Side-chain edits at the interface between a minibinder and the D3 protein

A tyrosine near the C-terminus of the D3 protein sequence gave the binding site its most distinctive feature, an aromatic ring lying among three aliphatic side chains of the starting design, a helical minibinder of 67 residues. All structures and effects described here came from comparing computed models, and none was measured.

The target sequence was: MPWTDESKAQAVAMYEEAEPTPETSMEIVKEIAEELSESPNGVRMILTKAGVYVKKTPATKSSGGSTSTGGRISKADAVEKLTAALTDIGAEVDEDIVGKLTGKAAMYFAGVISQAGN

The starting binder sequence was: SSDDVVEEIIDLLNELYKIAVETGKYKQGLKLLEEIYKPIQKVHPSEEIAEQYESVKSDLRKLAESQ

The predicted pose of the binder on its target:
Amino acid sequence: MPWTDESKAQAVAMYEEAEPTPETSMEIVKEIAEELSESPNGVRMILTKAGVYVKKTPATKSSGGSTSTGGRISKADAVEKLTAALTDIGAEVDEDIVGKLTGKAAMYFAGVISQAGN
Amino acid sequence: SSDDVVEEIIDLLNELYKIAVETGKYKQGLKLLEEIYKPIQKVHPSEEIAEQYESVKSDLRKLAESQ
Repeated sequence: MPWTDESKAQAVAMYEEAEPTPETSMEIVKEIAEELSESPNGVRMILTKAGVYVKKTPATKSSGGSTSTGGRISKADAVEKLTAALTDIGAEVDEDIVGKLTGKAAMYFAGVISQAGN
Repeated sequence: SSDDVVEEIIDLLNELYKIAVETGKYKQGLKLLEEIYKPIQKVHPSEEIAEQYESVKSDLRKLAESQ
């Protein structure tokens, strides 16, 4: 079923009514998904977009100034690493999708492919 | 710690899903999802990650079949 403004509002209301905690958040999402006949991913995305989704662990994002060094990689370099990792395992690479990933996502995916390699 | 990593991986899978939807490249997004999930499952097995993977995979399959 496609999401409507009404069903989105219903998902948010149900979630907030359940008084989510980091420990119960995902269970509540599953209950809402079942109630609305939607996927848990779709419900979680609605809640995240509405700003009400409670994560298990609060995200701590530190924005370094322009003086950051070491450990930081440009998006272009991260995408290049992911592309190389995918090519090494014989996977197809779609540049539109891979190119739209954040540097964080591209680096993680490249790293996990390398770790799981022989 | 490991709970932080699981939530971070789930967020990254959702990022891939959003990009596949934005580009309309559902089949290509699905293939990439499956390729990155294999190593994720080996390095960081998690029931929560598996549930998110299956949900995203199902959503992308439905979109791809509607093309």

Each mutant was made from the working design, meaning the best binder up to that point, and was compared with it. Edited residues always belong to the binder, and the partners they touched belong to the target.

The first mutant, Ser55Met, replaced a serine in the third helix that hydrogen-bonded to the backbone of target Asn41. The predicted outcome was no change in affinity, and the edit was not kept. Methionine lay against target Met26 and Asn41, but binder Asp11 lost its salt bridge to Lys55, so gains and losses may have cancelled.

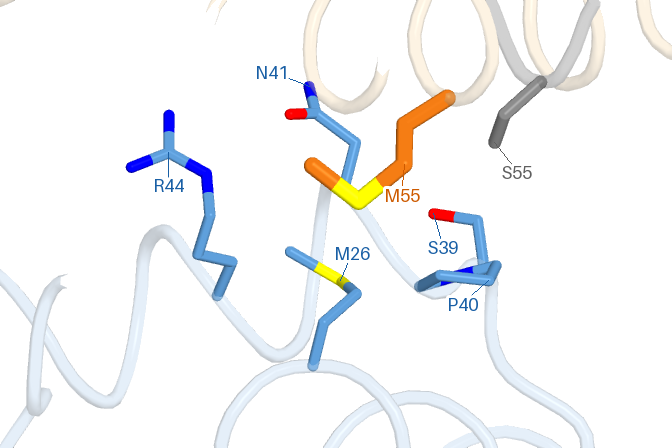
Ser55Met is shown near target Met26 and Asn41, with the old side chain gray, the new one orange and target residues blue. Only one of the repeated predictions is pictured each time, with dashes for its possible hydrogen bonds; the text goes by what most predictions agree on, which may be fewer bonds.

The next mutant combined Glu7Met, Leu12Gln, Leu32Phe and Ile36Glu. Glu7 had paired with target Arg44, Leu12 had touched Ala105, Tyr108 and Phe109, and Leu32 and Ile36 had met Leu86 and Phe109 respectively. Predicted binding deteriorated relative to the working design. Although Phe32 reached further across the hydrophobic surface, Glu36 placed a charge against target Phe109 and Ile113. The cost of stripping water from that carboxylate is a plausible cause, though it was not isolated.

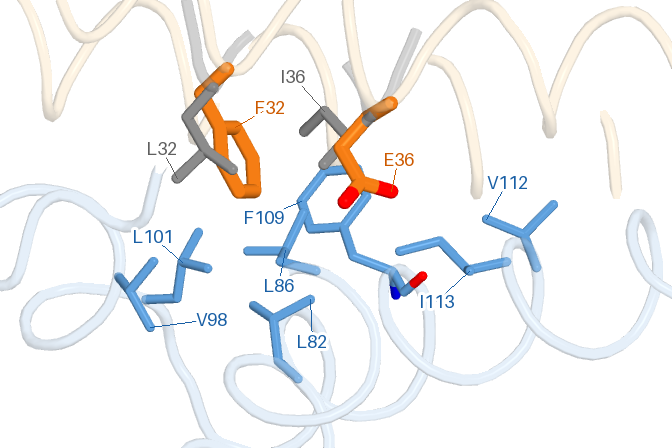
Leu32Phe and Ile36Glu are shown with target Leu82, Leu86, Phe109 and Ile113.

Ile19Val, Lys42Arg, Ser55Glu and Val56Ala were made together. Ile19 had rested on target Ile97, Lys100 and Leu101, Lys42 on Ala116, and the other two lay by Asn41. With these edits, the complex was predicted to remain about as stable, and the working design stood. Valine no longer reached Leu101 and Glu55 found no steady partner, but binder Leu16 met Leu101 and Arg42 bonded to the Ala116 backbone, perhaps in compensation.

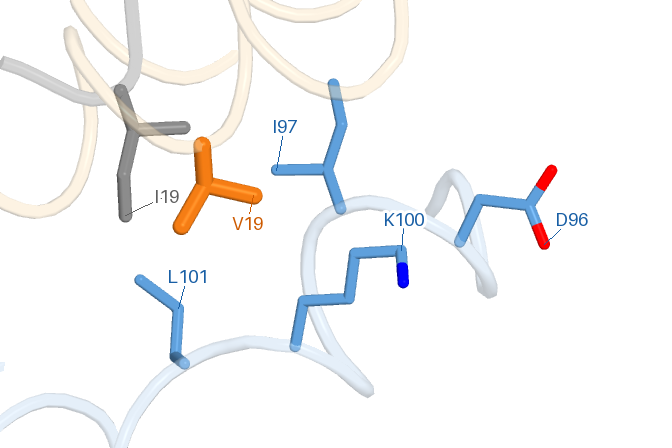
Ile19Val is shown beside target Ile97, Lys100 and Leu101.

Leu12Asn put a small amide in place of the leucine facing target Ala105, Tyr108 and Phe109. Carrying this edit, the binder formed a modelled interaction that matched that of the working design, which was retained. Asparagine touched the same residues, suggesting that this position did not require a hydrophobic side chain despite its aromatic neighbours.

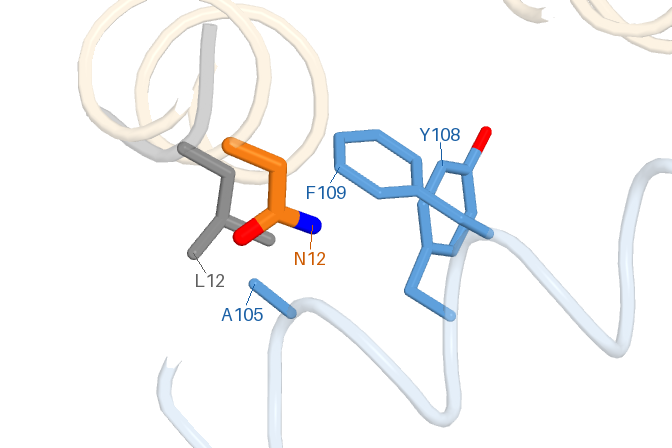
Leu12Asn is shown against target Ala105, Tyr108 and Phe109.

Glu7Phe, Lys18Arg, Thr23Ser and Leu32Phe altered residues that had contacted target Arg44, Met45, Lys100 and Leu86, in that order. The prediction was for essentially unchanged affinity, and none was adopted. Phe7 lay on target Met26 and Pro40, Ser23 hydrogen-bonded to Lys100, and Phe32 broadened its hydrophobic contacts, while Arg18 had no steady partner. Added packing may have been offset by lost salt bridges, including the one from position 7.

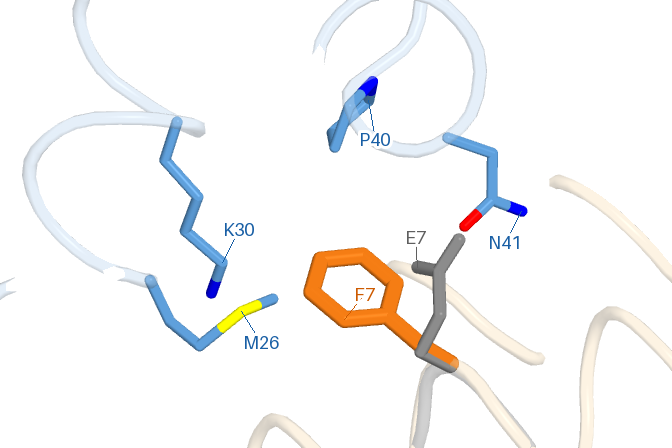
Glu7Phe is shown near target Met26 and Pro40, with the old binder laid onto the new pose.

Another mutant joined Ile9Met, Ile19Asp, Lys25Tyr and Lys42Phe. Ile9 had touched target Tyr108, Ile19 the patch around Ile97 and Leu101, and Lys42 Ala116, while Lys25 had bridged to Asp94 and Asp96. Computed binding fell below that of the working design. The binder shifted, with Asp19 bonding to Thr102, Tyr25 lying on Lys100 and Phe42 disengaged. Losing both a hydrophobic contact and the loop's salt bridges probably helped to displace it.

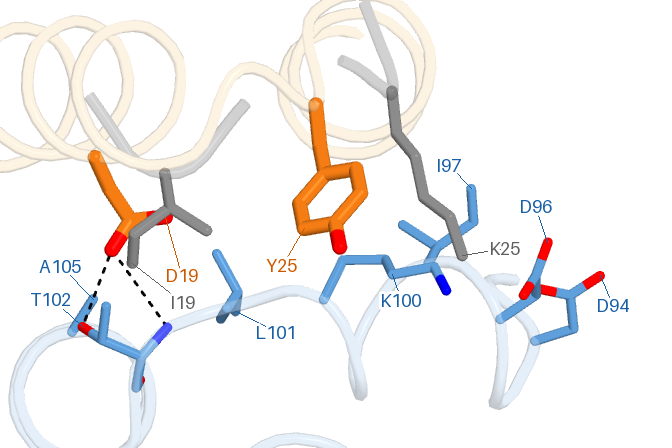
Ile19Asp and Lys25Tyr are shown with target Asp94, Asp96, Lys100 and Thr102.

Asp4Glu, Asn14Ser, Gln28Glu and Glu35Thr changed polar residues that had lain against target Thr57, Met45, Asp94 and Ala91 respectively. After these edits, the modelled complex was about as strong as before, so the starting sequence remained the working design. Glu4 and Ser14 had no steady partners, Thr35 only grazed the target, and Glu28 sat near the like charge of Asp94. The lost contacts were either minor or balanced within the set.

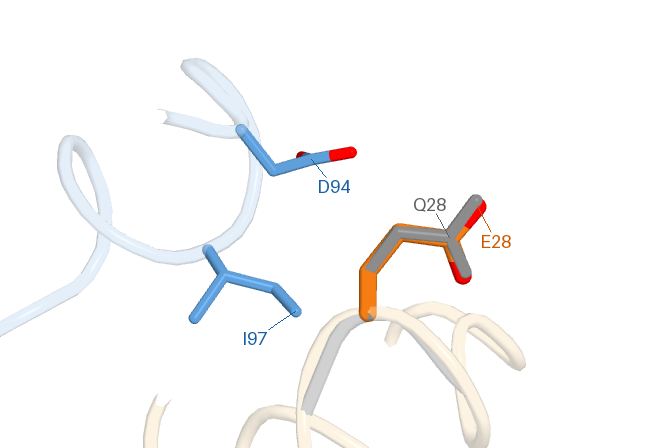
Gln28Glu is shown near target Asp94 and Ile97, with the old binder laid onto the new pose.

Glu8Met, Leu12Asn, Asn14Ser and Lys18Met all fell in the first helix. Glu8 had paired with target Lys104, Leu12 had faced Ala105, Tyr108 and Phe109, and Asn14 and Lys18 had touched Met45. Carrying these edits, the binder formed a predicted interaction stronger than that of the working design, and took its place. Met8 lay on target Tyr108, Met18 met Trp3, Met45 and Ile46, and Ser14 hydrogen-bonded to Arg44. Flexible, nonpolar methionines plausibly suited these surfaces better than charged residues had. Leu12Asn alone had been neutral, but no single edit could be credited.

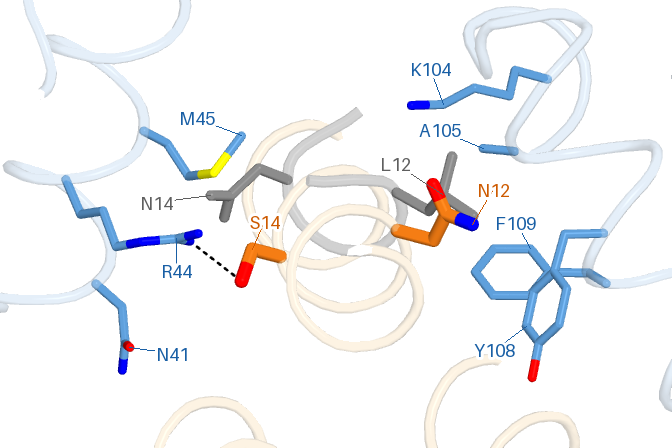
Leu12Asn and Asn14Ser are shown with target Arg44, Met45, Tyr108 and Phe109.

On this new background came Asp11Asn, Glu15Gln, Tyr17Asn and Ser55Gly. Asp11 had bridged to target Arg44 and Lys55, Glu15 had hydrogen-bonded to Thr102, and Tyr17 and Ser55 had contacted Asn41. The predicted outcome was a loss of affinity. Asn11 made no steady contact, Gln15 kept only the backbone bond of its bonds to Thr102, and the smaller residues at 17 and 55 scarcely reached the target. Any of these losses could have contributed.

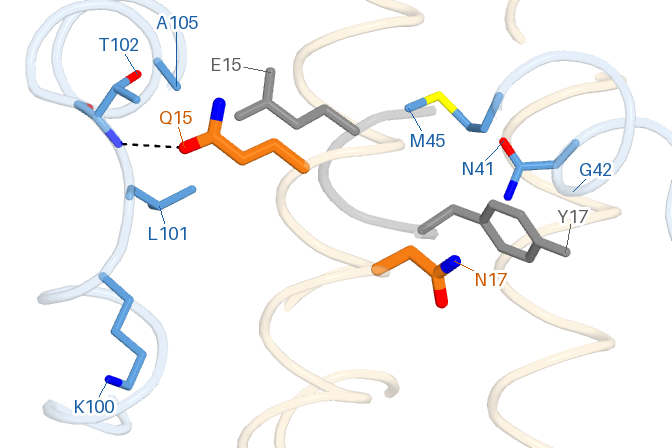
Glu15Gln and Tyr17Asn are shown with target Asn41, Leu101 and Thr102.

Tyr17Arg alone replaced the ring that rested on target Asn41. Binding was predicted to deteriorate against the working design. Arginine found no steady partner, the binder moved, and the bond from its Ser14 to Arg44 disappeared. Since asparagine had also made little contact here, the aromatic ring may have helped to seat the first helix.

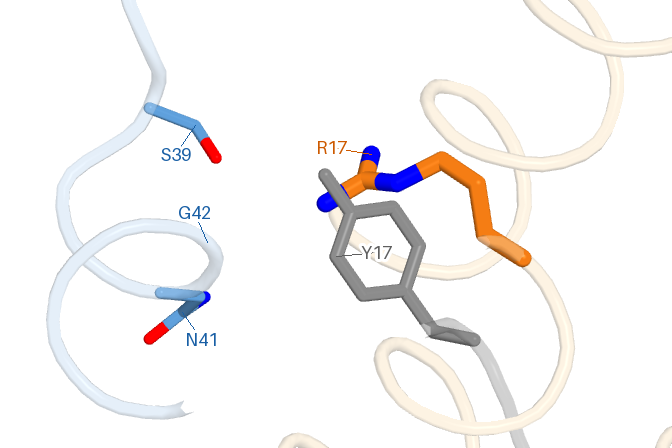
Tyr17Arg is shown near target Ser39, Asn41 and Gly42.

Gln28Glu was then made by itself, changing the second-helix glutamine that touched target Asp94. Owing to this edit, the complex was predicted to strengthen, and the mutant became the working design. The local contacts did not explain the gain, because Glu28 brought a negative charge close to Asp94, and the same edit had earlier been part of a neutral set. Distant adjustments, such as binder Glu7 meeting Lys56 and Tyr17 meeting Gly42, may have mattered.

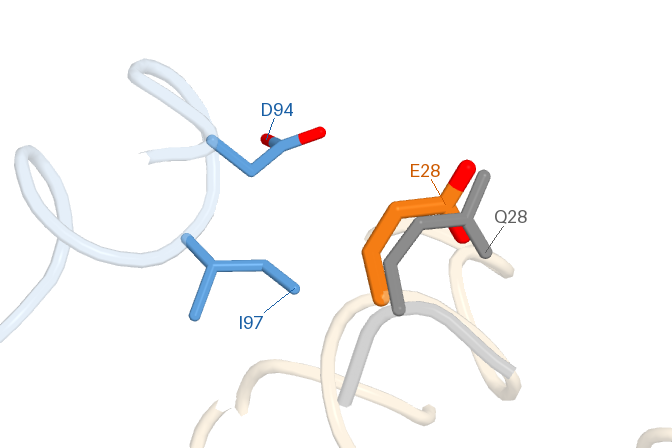
Gln28Glu is shown beside target Asp94 and Ile97.

Asp11Phe removed the carboxylate that paired with target Arg44 and lay against Lys55. Carrying it, the binder formed a modelled interaction far weaker than that of the working design. Phenylalanine still touched Lys55 but could not form the salt bridge, and binder Glu15 lost its hydrogen bonds to Thr102. This basic patch appeared to need an acidic partner.

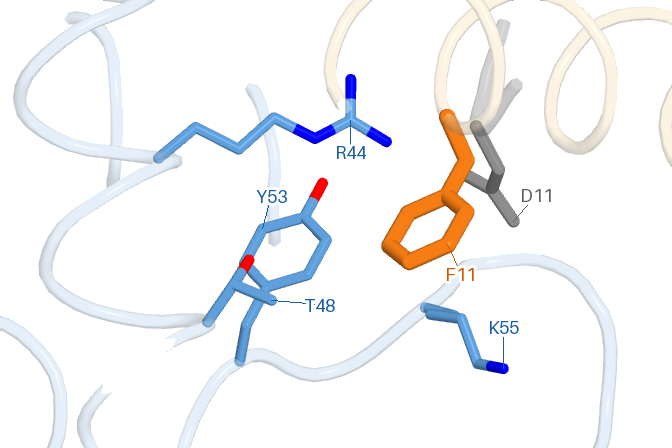
Asp11Phe is shown among target Arg44, Thr48, Tyr53 and Lys55.

Asp59Ile replaced the third-helix residue that hydrogen-bonded to target Ser39 and Asn41. The predicted outcome was a large loss of affinity. Isoleucine, whose side chain cannot accept hydrogen bonds, made no steady contact, and binder Tyr17 also parted from Asn41. The aspartate probably secured this edge of the interface.

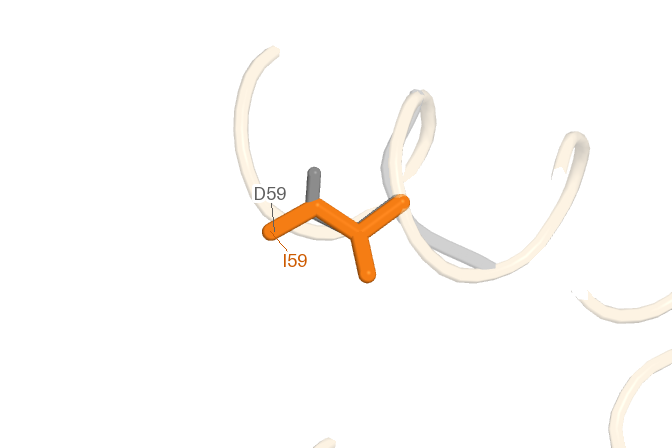
Asp59Ile is shown with the old binder laid onto the new pose and no target residue close enough to draw.

Met8Trp, Asn12Ile, Glu22Met and Glu28Lys were combined next. Met8 had touched target Tyr108, Asn12 had faced Ala105 and Phe109, Glu22 had paired with Lys49, and Glu28 had adjoined Asp94. Computed binding deteriorated sharply relative to the working design. Trp8 lay on Lys104 instead of Tyr108 and the Lys49 bridge was lost. These changes may have outweighed the contact of Ile12 with Tyr108 and a new salt bridge from Lys28 to target Glu92.

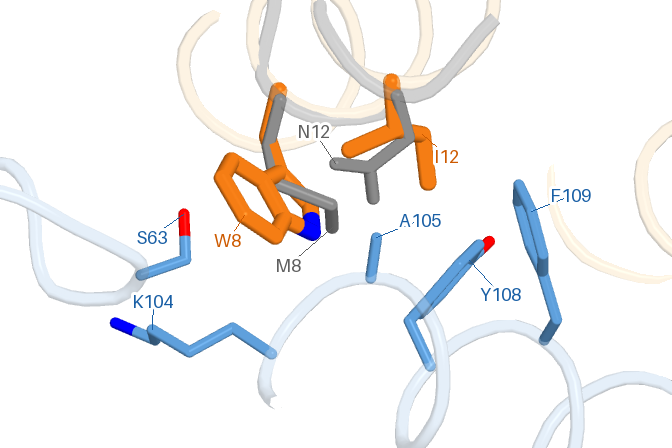
Asn12Ile and Met8Trp are shown with target Lys104, Ala105, Tyr108 and Phe109.

A further mutant carried Ile9Val, Met18Phe, Glu22Ala and Lys25Arg. Ile9 had touched target Tyr108, Met18 had covered Met45 and Thr48, Glu22 had paired with Lys49, and Lys25 with Asp94 and Asp96. Owing to these edits, the modelled complex weakened. Val9, Phe18 and Arg25 preserved their predecessors' partners, whereas Ala22 had none. The missing Lys49 salt bridge was therefore the most visible explanation, though an unproven one.

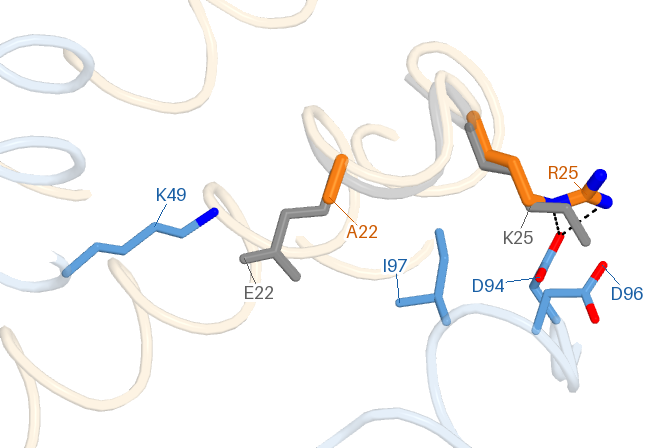
Lys25Arg and Glu22Ala are shown with target Lys49, Asp94 and Asp96.

Ile9Phe, Ile36Leu, Pro39Met and Val56Ala exchanged one set of nonpolar residues for another. The first three had together covered target Tyr108, Phe109, Val112 and Ile113, while Val56 only brushed Asn41. Carrying these edits, the binder was expected to interact far more weakly than the working design. Phe9 and Met39 found additional partners and Leu36 kept the old ones, so the contacts did not readily explain the loss. Larger side chains, or removal of the proline, may have disturbed the fit, as binder Ile40 left Tyr108.

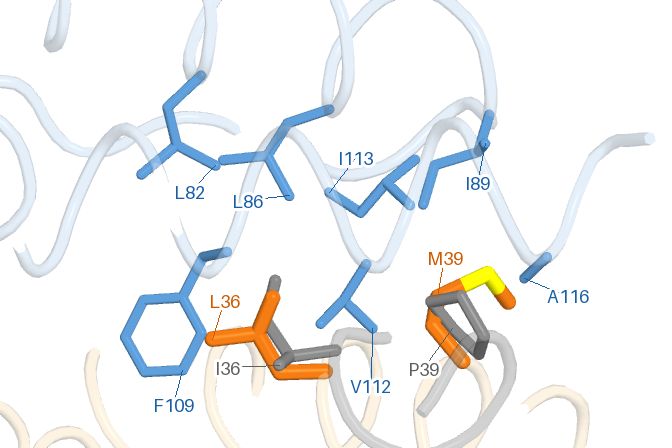
Pro39Met and Ile36Leu are shown with target Ile89, Phe109, Ile113 and Ala116.

Asp11Glu, Val21Met, Val43Tyr and Asp59Gln came together. Asp11 had paired with target Arg44, Val21 had touched Met45, Val43 had met Val112, Gln115 and Ala116, and Asp59 had bonded to Ser39 and Asn41. The prediction was a large loss of affinity. Tyr43 gained a backbone bond to Gln115, but Glu11 paired with Lys55 instead of Arg44, Met21 disengaged, and Gln59 held only Ser39. Together with the single edits at 11 and 59, this suggested that aspartate's short reach might matter as well as its charge.

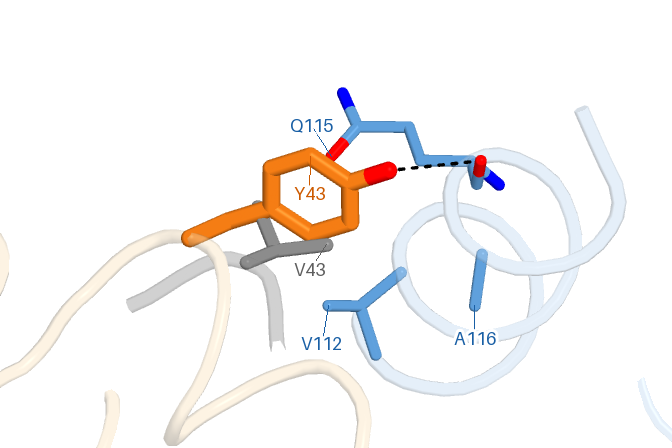
Val43Tyr is shown beside target Val112, Gln115 and Ala116.

Asp4Glu, Ile10Lys, Glu28Gln and Val56Phe formed another set. Asp4 had paired with target Lys61, Glu28 had adjoined Asp94, and Ile10 and Val56 had grazed Arg44 and Asn41 respectively. Predicted binding fell far below that of the working design. Phe56 rested on Asn41, but Glu4 and Lys10 lacked steady partners, and binder Asp11 lost its bridge to Arg44. The broken salt bridges and the reversal of the favorable edit at 28 could each have contributed.

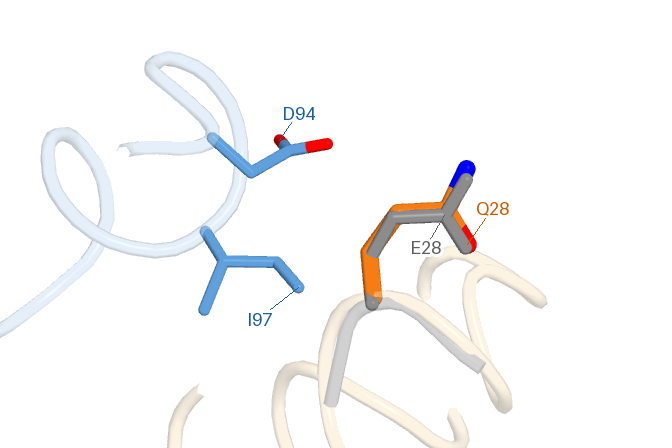
Glu28Gln is shown near target Asp94 and Ile97.

Glu15Arg reversed the charge of a residue that lay on target Leu101 and hydrogen-bonded to both the backbone and side chain of Thr102. Owing to this edit, the complex was predicted to weaken greatly. Arginine still touched Thr102 but formed neither bond, probably because it is a hydrogen-bond donor and this site called for an acceptor.

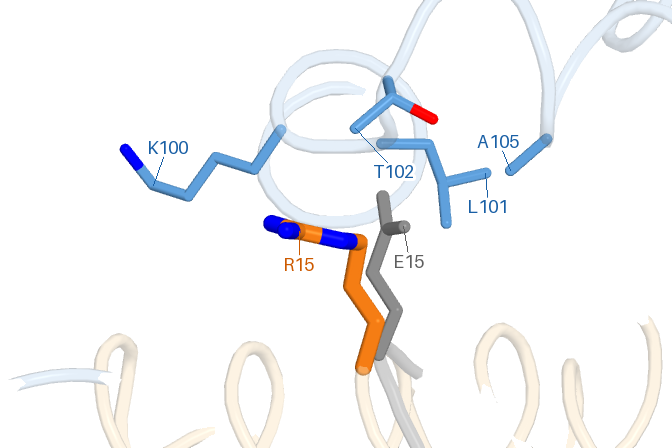
Glu15Arg is shown with target Lys100, Leu101, Thr102 and Ala105.

The best design overall carried Glu8Met, Leu12Asn, Asn14Ser, Lys18Met and Gln28Glu, and its predicted binding was far better than that of the starting binder.

Its sequence was: SSDDVVEMIIDNLSELYMIAVETGKYKEGLKLLEEIYKPIQKVHPSEEIAEQYESVKSDLRKLAESQ

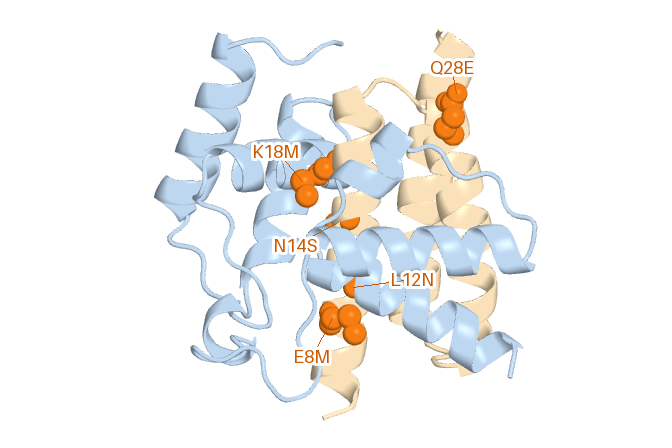
The final complex is shown with the target pale blue, the binder pale orange and the side chains that differ from the start as orange spheres.

Taken together, the predictions favored a binder with three well-placed carboxylates: Asp11 against target Arg44, Glu15 against Thr102, and Asp59 against Ser39 and Asn41. A single nonacidic replacement at each was very costly in the models. They also favored an aromatic ring at binder position 17, beside target Asn41, and glutamate at 28, for reasons the contacts left unclear. Evidence from combined edits was less direct, but supported methionines at 8 and 18 against target Tyr108 and Met45, serine at 14 near Arg44, an aliphatic residue at 19, an acid at 22 for Lys49, and a base at 25 for Asp94 and Asp96.

Binder positions 12 and 55 appeared more tolerant. The predictions disfavored mutants that put acids at 19 or 36, against the target's hydrophobic surface, or that enlarged 9 and 39 together, and extra packing gave no assurance of better predicted binding when established contacts were lost.